Fitting a small helical binder to an esterase surface

How does a protein hold on to a surface where small nonpolar side chains lie among charged ones? It must cover the nonpolar patches while leaving the polar groups with partners or with access to water. This is the problem posed by a largely helical site on our target, an SGNH hydrolase-type esterase domain-containing protein from Actinomycetes.

The target sequence is: MLTNPCAATVLCYGDSNTFGVLPDQSGRWPVDVRWTGLMQRRLGDGYDVLEEGLGSRTTDLDYSDRPGRNGRRYLLPCLASRRPLDIVVLMLGTNDTKIQFGRTPAQIAAAVDGLIDLIRSPEFGRDDSAPAVVLLAPVPIDHRAPLFDRLNGDAYDARSAETSRRLAPSFAELAARRGLPFADTATVAEIGEDGVHLGAEAHARIAELVGGLIRNL

The starting minibinder, 90 residues long, is: NKEEKKKLKKEMMEAIDELVDEVMEEIKEEDPDLDEEEEKKYKKIFKHVLKGLDLGVIFEQVEEFEEPAEDKKEYLKDMYKILKEDKEKN

Co-folded model of the target and the binder:
Amino acid sequence: MLTNPCAATVLCYGDSNTFGVLPDQSGRWPVDVRWTGLMQRRLGDGYDVLEEGLGSRTTDLDYSDRPGRNGRRYLLPCLASRRPLDIVVLMLGTNDTKIQFGRTPAQIAAAVDGLIDLIRSPEFGRDDSAPAVVLLAPVPIDHRAPLFDRLNGDAYDARSAETSRRLAPSFAELAARRGLPFADTATVAEIGEDGVHLGAEAHARIAELVGGLIRNL
Amino acid sequence: NKEEKKKLKKEMMEAIDELVDEVMEEIKEEDPDLDEEEEKKYKKIFKHVLKGLDLGVIFEQVEEFEEPAEDKKEYLKDMYKILKEDKEKN
């Protein structure tokens, strides 16, 4: 909230699970249910949570028919318009696992590493410091979920699910090498009925996990 | 207060170090070819992972934080297997 000039600013940069898409894909979780908004409420007015989730956002891949979804292309203007930033919470990688992209866990981690390089600039942080980066591994997709075939089966398959399950180890290695705070959201949250998007309880658990991590950095 | 949090974080990190050492000993029993340089790398990764989890939950739910050490060990051993497998594929 913009009412406390002393608040630490927290930019949440992510995809549909940061935006808050419902697991039946019929809409968006309200602000007091999606993890970014719920986290803002739990952190209180000492923090200012900035929501930058967008459906279909990849790390650095373009769709041929869907402009504005390349995470790398938007990241610099986003950081510049939101500065000064104290913390950037980065959760991307799920959309990179889509059939059309064929990315491996190592390729996705390398793309995330490139985003980290862009974020860690004194241009974007407070008092000539770079923002702190908190890296999140997303909850893996589940191609066996009840609604997966109907809602997601054209975009993702079993190989996508396997790749998504391997992101947390790769991101953990990256975070350790870069010295970044890290959390695997799958330790507290399960994927929803469509196998790609988070239910309300998962959002609440992620808000607790990430909020706790931020409060104790 | 601030000093109490600092003490709790130190105690948390000491417990993490001990658990990671135990996990690495169990991994080395099952993978005797693991060299010292790779062991240091995995220890660093595992400490980072547990620190993130424990900071995220331990200060919010200290009395309810009773996750068995064995569950954390299984999680880290699975992570080790994936990291080793993916390294061999690259």

All structures and binding effects here are predicted by computation, and none is measured.

At the start, the binder's first helix hydrogen bonds to target N216. Its second helix lies across target A172, A176 and F182 and extends to L213, and its third runs from target D184 past P169 to R166. Each round changes the binder and compares the result with the working design, the best one so far.

Round 1 changes I to Y at position 45, which would seem to leave predicted affinity far lower. In the second helix, binder I45 rests against target A172, E173 and A176. Tyrosine keeps E173 and A176 but loses A172. Alanines offer a shallow nonpolar surface, and a compact branched side chain probably fits it better than a long, flat ring. I45 stays.

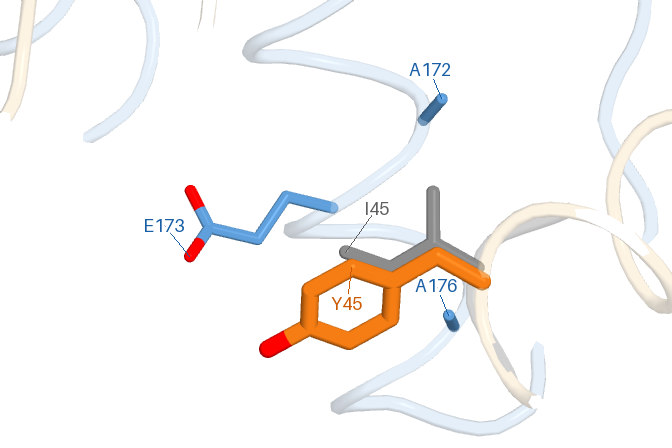
I to Y at position 45 beside target A172, E173 and A176, with the old side chain gray, the new one orange and target residues blue. In every panel, a dashed line is a polar contact in that particular model; the discussion ignores those that don't recur across predictions.

Round 2 pairs L to G at position 55 with E to D at position 85, and the predicted verdict is weaker binding. Binder L55 touches target L213 and N216, whereas glycine offers only a backbone hydrogen bond to N216. Binder D85 keeps the salt bridge to target R166. Elsewhere, binder K5 loses its hydrogen bond to N216 and binder E60 its salt bridge to target R215. Uncovering L213 is a plausible cost, though the changes are not separated. Neither is kept.

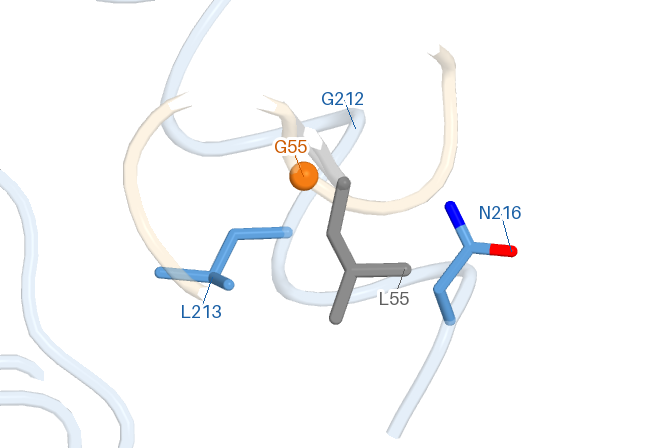
L to G at position 55, with target G212, L213 and N216.

For round 3, consider E to F at position 60. Predicted affinity is about the same as the working design's. This loop glutamate touches target G212 and pairs with R215, while phenylalanine leans on target E208 instead. Either the new contact offsets the loss or the salt bridge is worth little, as is common where water competes for the charges. The change is dropped.

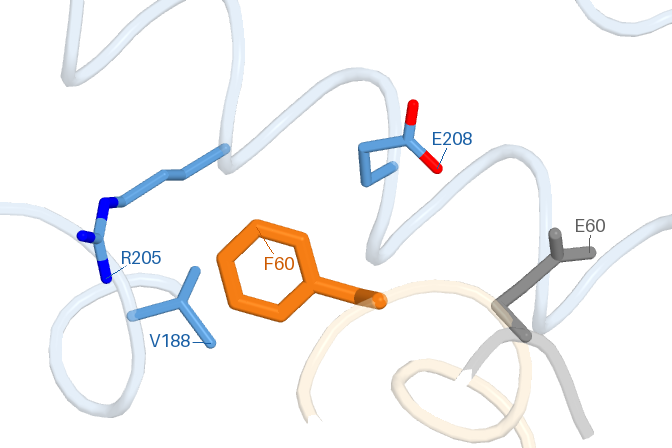
E to F at position 60, with the old binder laid onto the new pose and target V188, R205 and E208 drawn.

Round 4 changes H to N at position 48, which on its own appears to favor binding in the model. Binder H48 hydrogen bonds to the backbone of target A175 and L180 and lies against A175, A176, G179 and L180. Asparagine retains only the bond to L180, while binder F65, in the loop, gains contact with target R205. The smaller amide may satisfy the backbone with less crowding and let the binder settle differently. A residue can therefore touch less and serve better. N48 enters the working design.

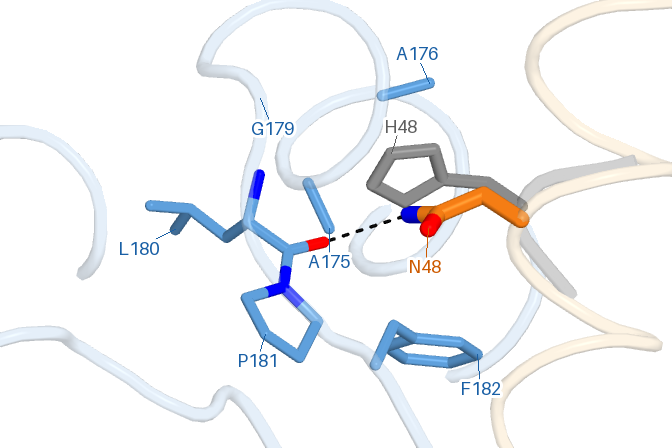
H to N at position 48, with target A175, A176, G179, L180, P181 and F182.

Once round 5 changes K to F at position 44 and Y to R at position 75, the binder is predicted to grip more loosely. Binder F44 still touches target A176 but cannot donate lysine's hydrogen bond to its backbone. Binder R75 keeps contact with target T187 but loses tyrosine's hydrogen bond and packing with D184, and forms no salt bridge despite its charge. Binder K9 also loses its bond to the target N216 backbone. Any of these losses could contribute, and both changes are discarded.

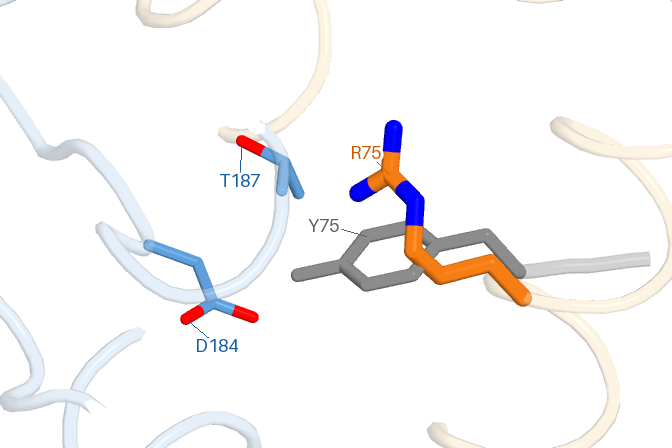
Y to R at position 75, with target D184 and T187.

Round 6 combines Y to A at position 75 with I to N at position 82, and would seem to leave predicted affinity far lower. The model finds no reliable placement for this binder, so there are no new contacts to read. Previously, binder Y75 engaged target D184 and T187, and binder I82 covered R166 and P169. Removing a ring and making a nonpolar contact polar may loosen the third helix at both places, though we cannot apportion the effect. Y75 and I82 remain.

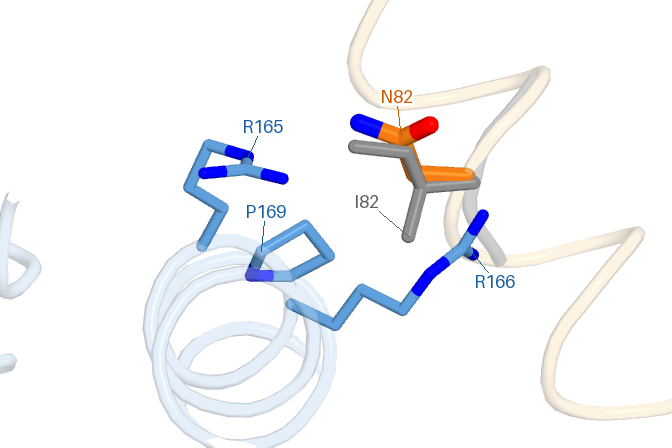
I to N at position 82, with the variant laid onto the earlier pose beside target R165, R166 and P169.

Round 7 brings K to R at position 44 and Q to P at position 61, and the predicted verdict is neutral. Arginine, also a long hydrogen bond donor, preserves lysine's contact and backbone bond with target A176. Binder Q61 only grazes target R42 and R215, so little seems lost when proline makes no lasting contact. Binder F65 also reaches target V188. The working design is unchanged.

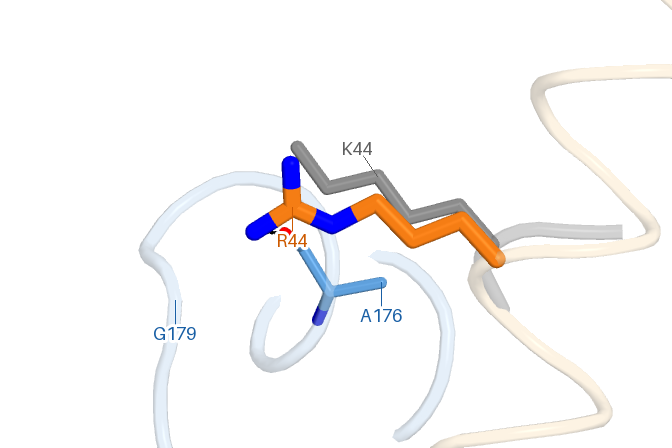
K to R at position 44, with target A176 and G179.

For round 8, consider K to Y at position 41. Predicted affinity is neither clearly raised nor lowered. Binder K41 has no persistent partner, and tyrosine reaches target E173. A ring against a charged side chain at the rim probably buries little nonpolar surface. K41 stays.

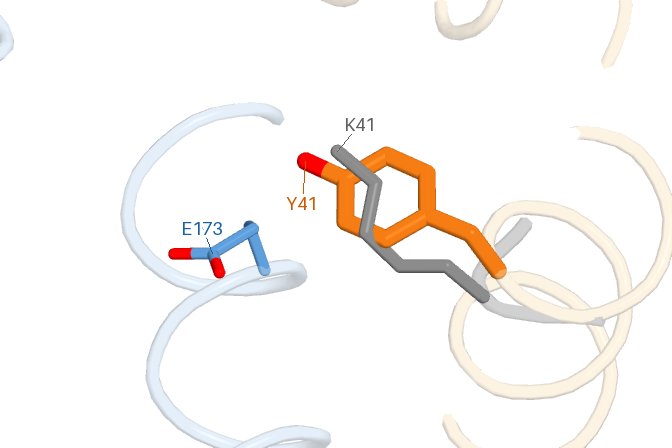
K to Y at position 41, with target E173.

Round 9 changes E to G at position 60 and E to M at position 67, which together appear to favor binding in the model. Binder G60 gives up the salt bridge to target R215 and only brushes E208 and G212. Binder E67 hardly reaches target T187, but methionine settles against it. Binder L55 loses contact with target N216. A flexible nonpolar side chain should suit threonine's methyl group, and glycine may free the loop, but neither is tested alone. Both enter the working design.

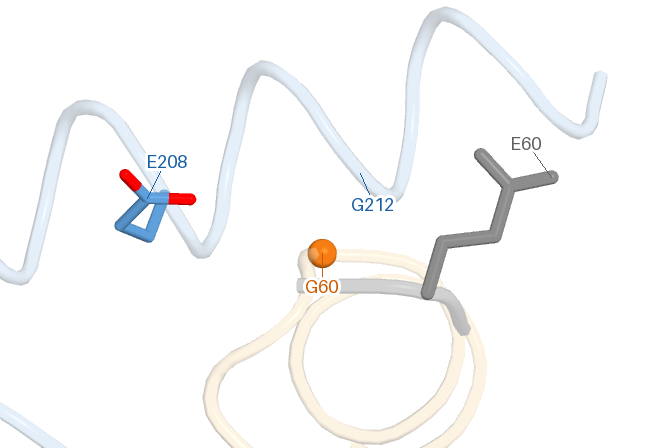
E to G at position 60, with the old binder laid onto the new pose and target E208 and G212 drawn.

Once round 10 changes F to Y at position 59 and L to Q at position 83, the binder is predicted to hold less tightly. Binder Y59 adds target G212 and R215 to phenylalanine's contact with N216. Binder Q83 touches target P169, as leucine does, and also hydrogen bonds to its backbone. Binder L55 regains N216, while binder K5 loses its bond there. These contacts do not readily explain the decline, although burying more polar groups may cost more than it returns. Neither change is kept.

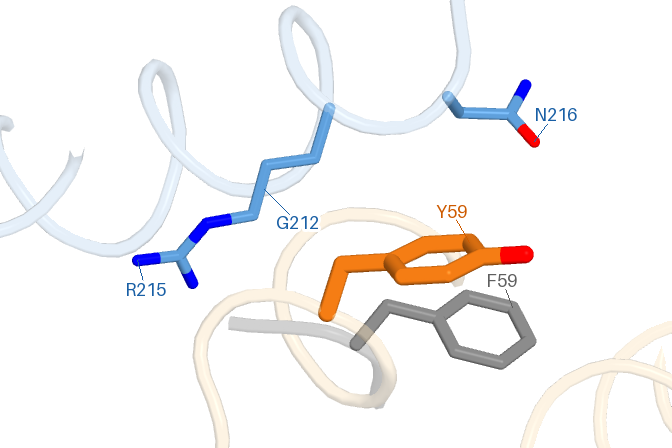
F to Y at position 59, with target G212, R215 and N216.

Round 11 joins K to Y at position 41 with F to L at position 65, and would seem to leave predicted affinity where it was. Binder Y41 again meets target E173. Binder L65 keeps phenylalanine's contact with target R205 and adds V188, suggesting that this loop position need not be aromatic. The pair is set aside.

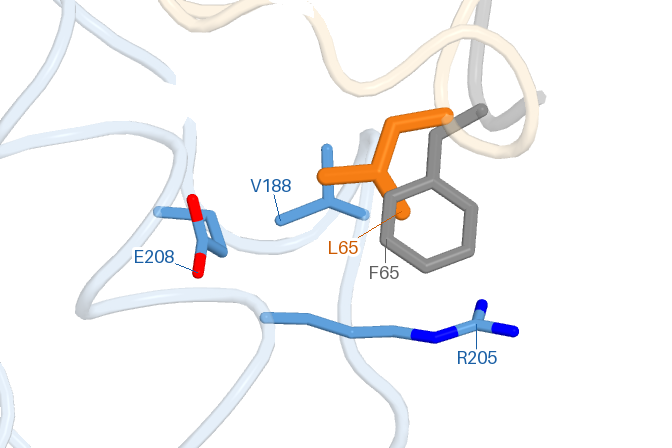
F to L at position 65, with target V188, R205 and E208.

Round 12 changes V to A at position 23, and the predicted verdict is neutral. Neither side chain, in the binder's first helix, keeps contact with the target, which fits the outcome. V23 stays.

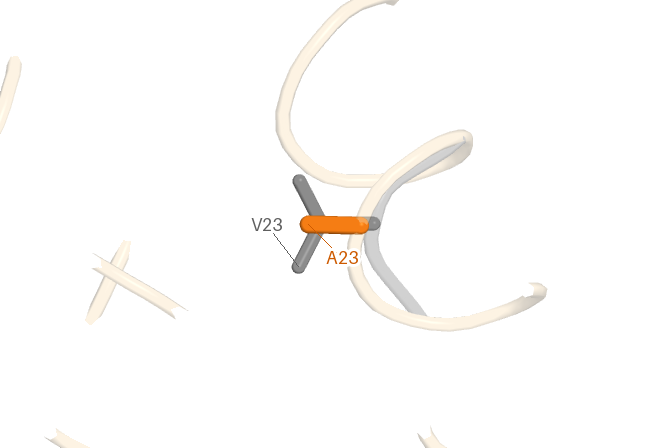
V to A at position 23, with no target residue near enough to draw.

For round 13, consider V to A at position 62. Predicted affinity is essentially unmoved. Both side chains touch target E208 from the binder's loop, so valine's extra bulk apparently adds little. V62 stays.

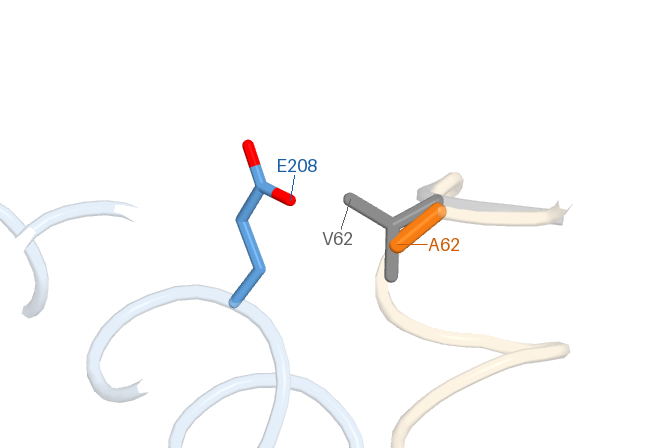
V to A at position 62, with target E208.

Round 14 returns to K to Y at position 41, which on its own appears binding-neutral in the model. Tyrosine once more supplies a contact with target E173 that lysine lacks, and the revised loop makes it no more useful. It is not adopted.

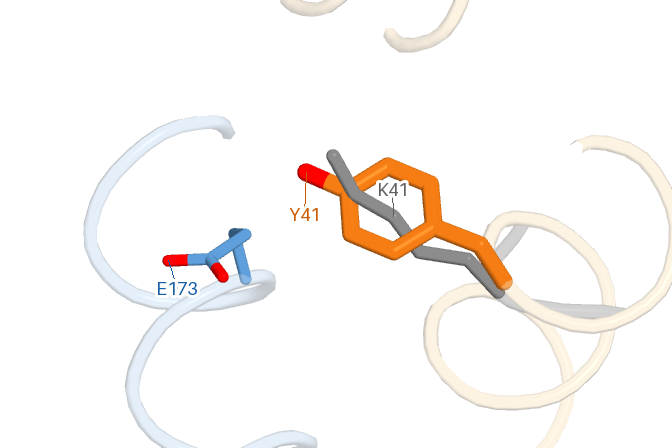
K to Y at position 41, with target E173.

Once round 15 changes Q to N at position 61, the binder is expected to grip about as tightly as before. Binder Q61 now has no stable contact, whereas asparagine touches target E208 and hydrogen bonds to it through its own backbone. Binder L53 also reaches target T187, and binder V62 reaches R205. The contacts leave it unclear why nothing is gained, and Q61 stays.

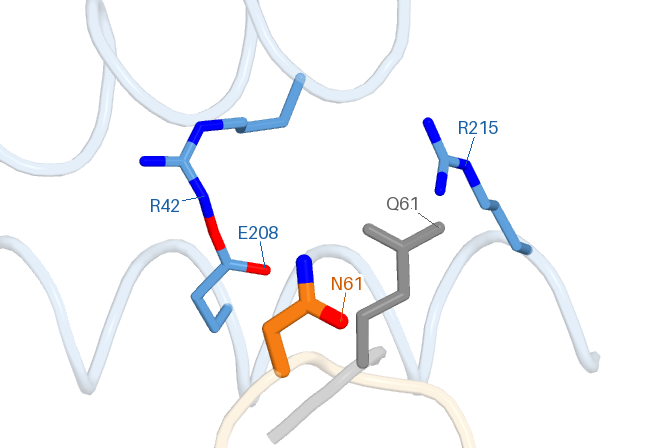
Q to N at position 61, with target R42, E208 and R215.

Round 16 changes K to R at position 5, which would seem to leave predicted affinity about level. Both residues hydrogen bond to target N216, so either long donor appears to serve. K5 stays.

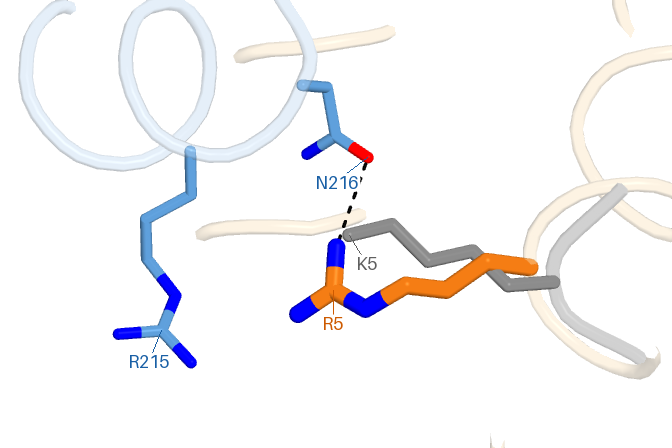
K to R at position 5, with target R215 and N216.

The best design overall is the one from round 9, carrying H to N at position 48, E to G at position 60 and E to M at position 67. It is predicted to bind far better than the start, with a confidently modelled interface.

Its sequence is: NKEEKKKLKKEMMEAIDELVDEVMEEIKEEDPDLDEEEEKKYKKIFKNVLKGLDLGVIFGQVEEFEMPAEDKKEYLKDMYKILKEDKEKN

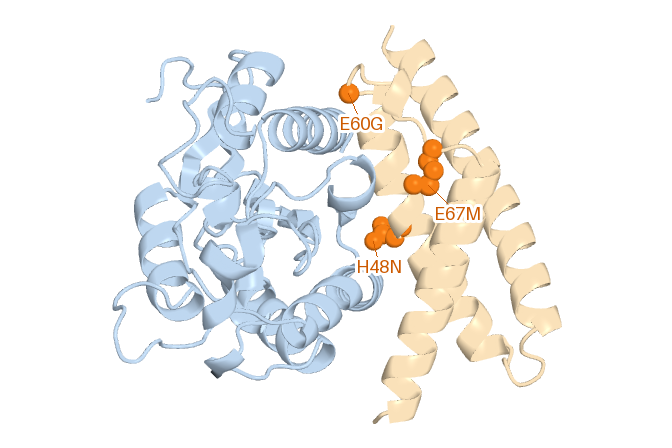
The final complex, with the target pale blue, the binder pale orange and the side chains that differ from the start as orange spheres.

What does this target want from a binder? The predictions favor a compact nonpolar side chain at binder position 45, over target A172 and A176, and a small amide at 48, bonded to the target L180 backbone. From paired changes, and so less certainly, they favor binder L55 against target L213, Y75 bonded to target D184, I82 and L83 over target P169, F59 beside target N216, and a loop with G60 and with M67 against target T187. Lysine or arginine suits binder positions 5 and 44 as a hydrogen bond donor. Binder V49 on target F182 and the salt bridges from binder E85 and D86 to target R166 persist, though their worth is untested.

The predictions discourage tyrosine at binder position 45, and combinations that strip the side chains at 55 or 75 or make those around target P169 polar. They show no need for the salt bridge to target R215, and no reward for merely adding contacts from binder positions 41 and 61.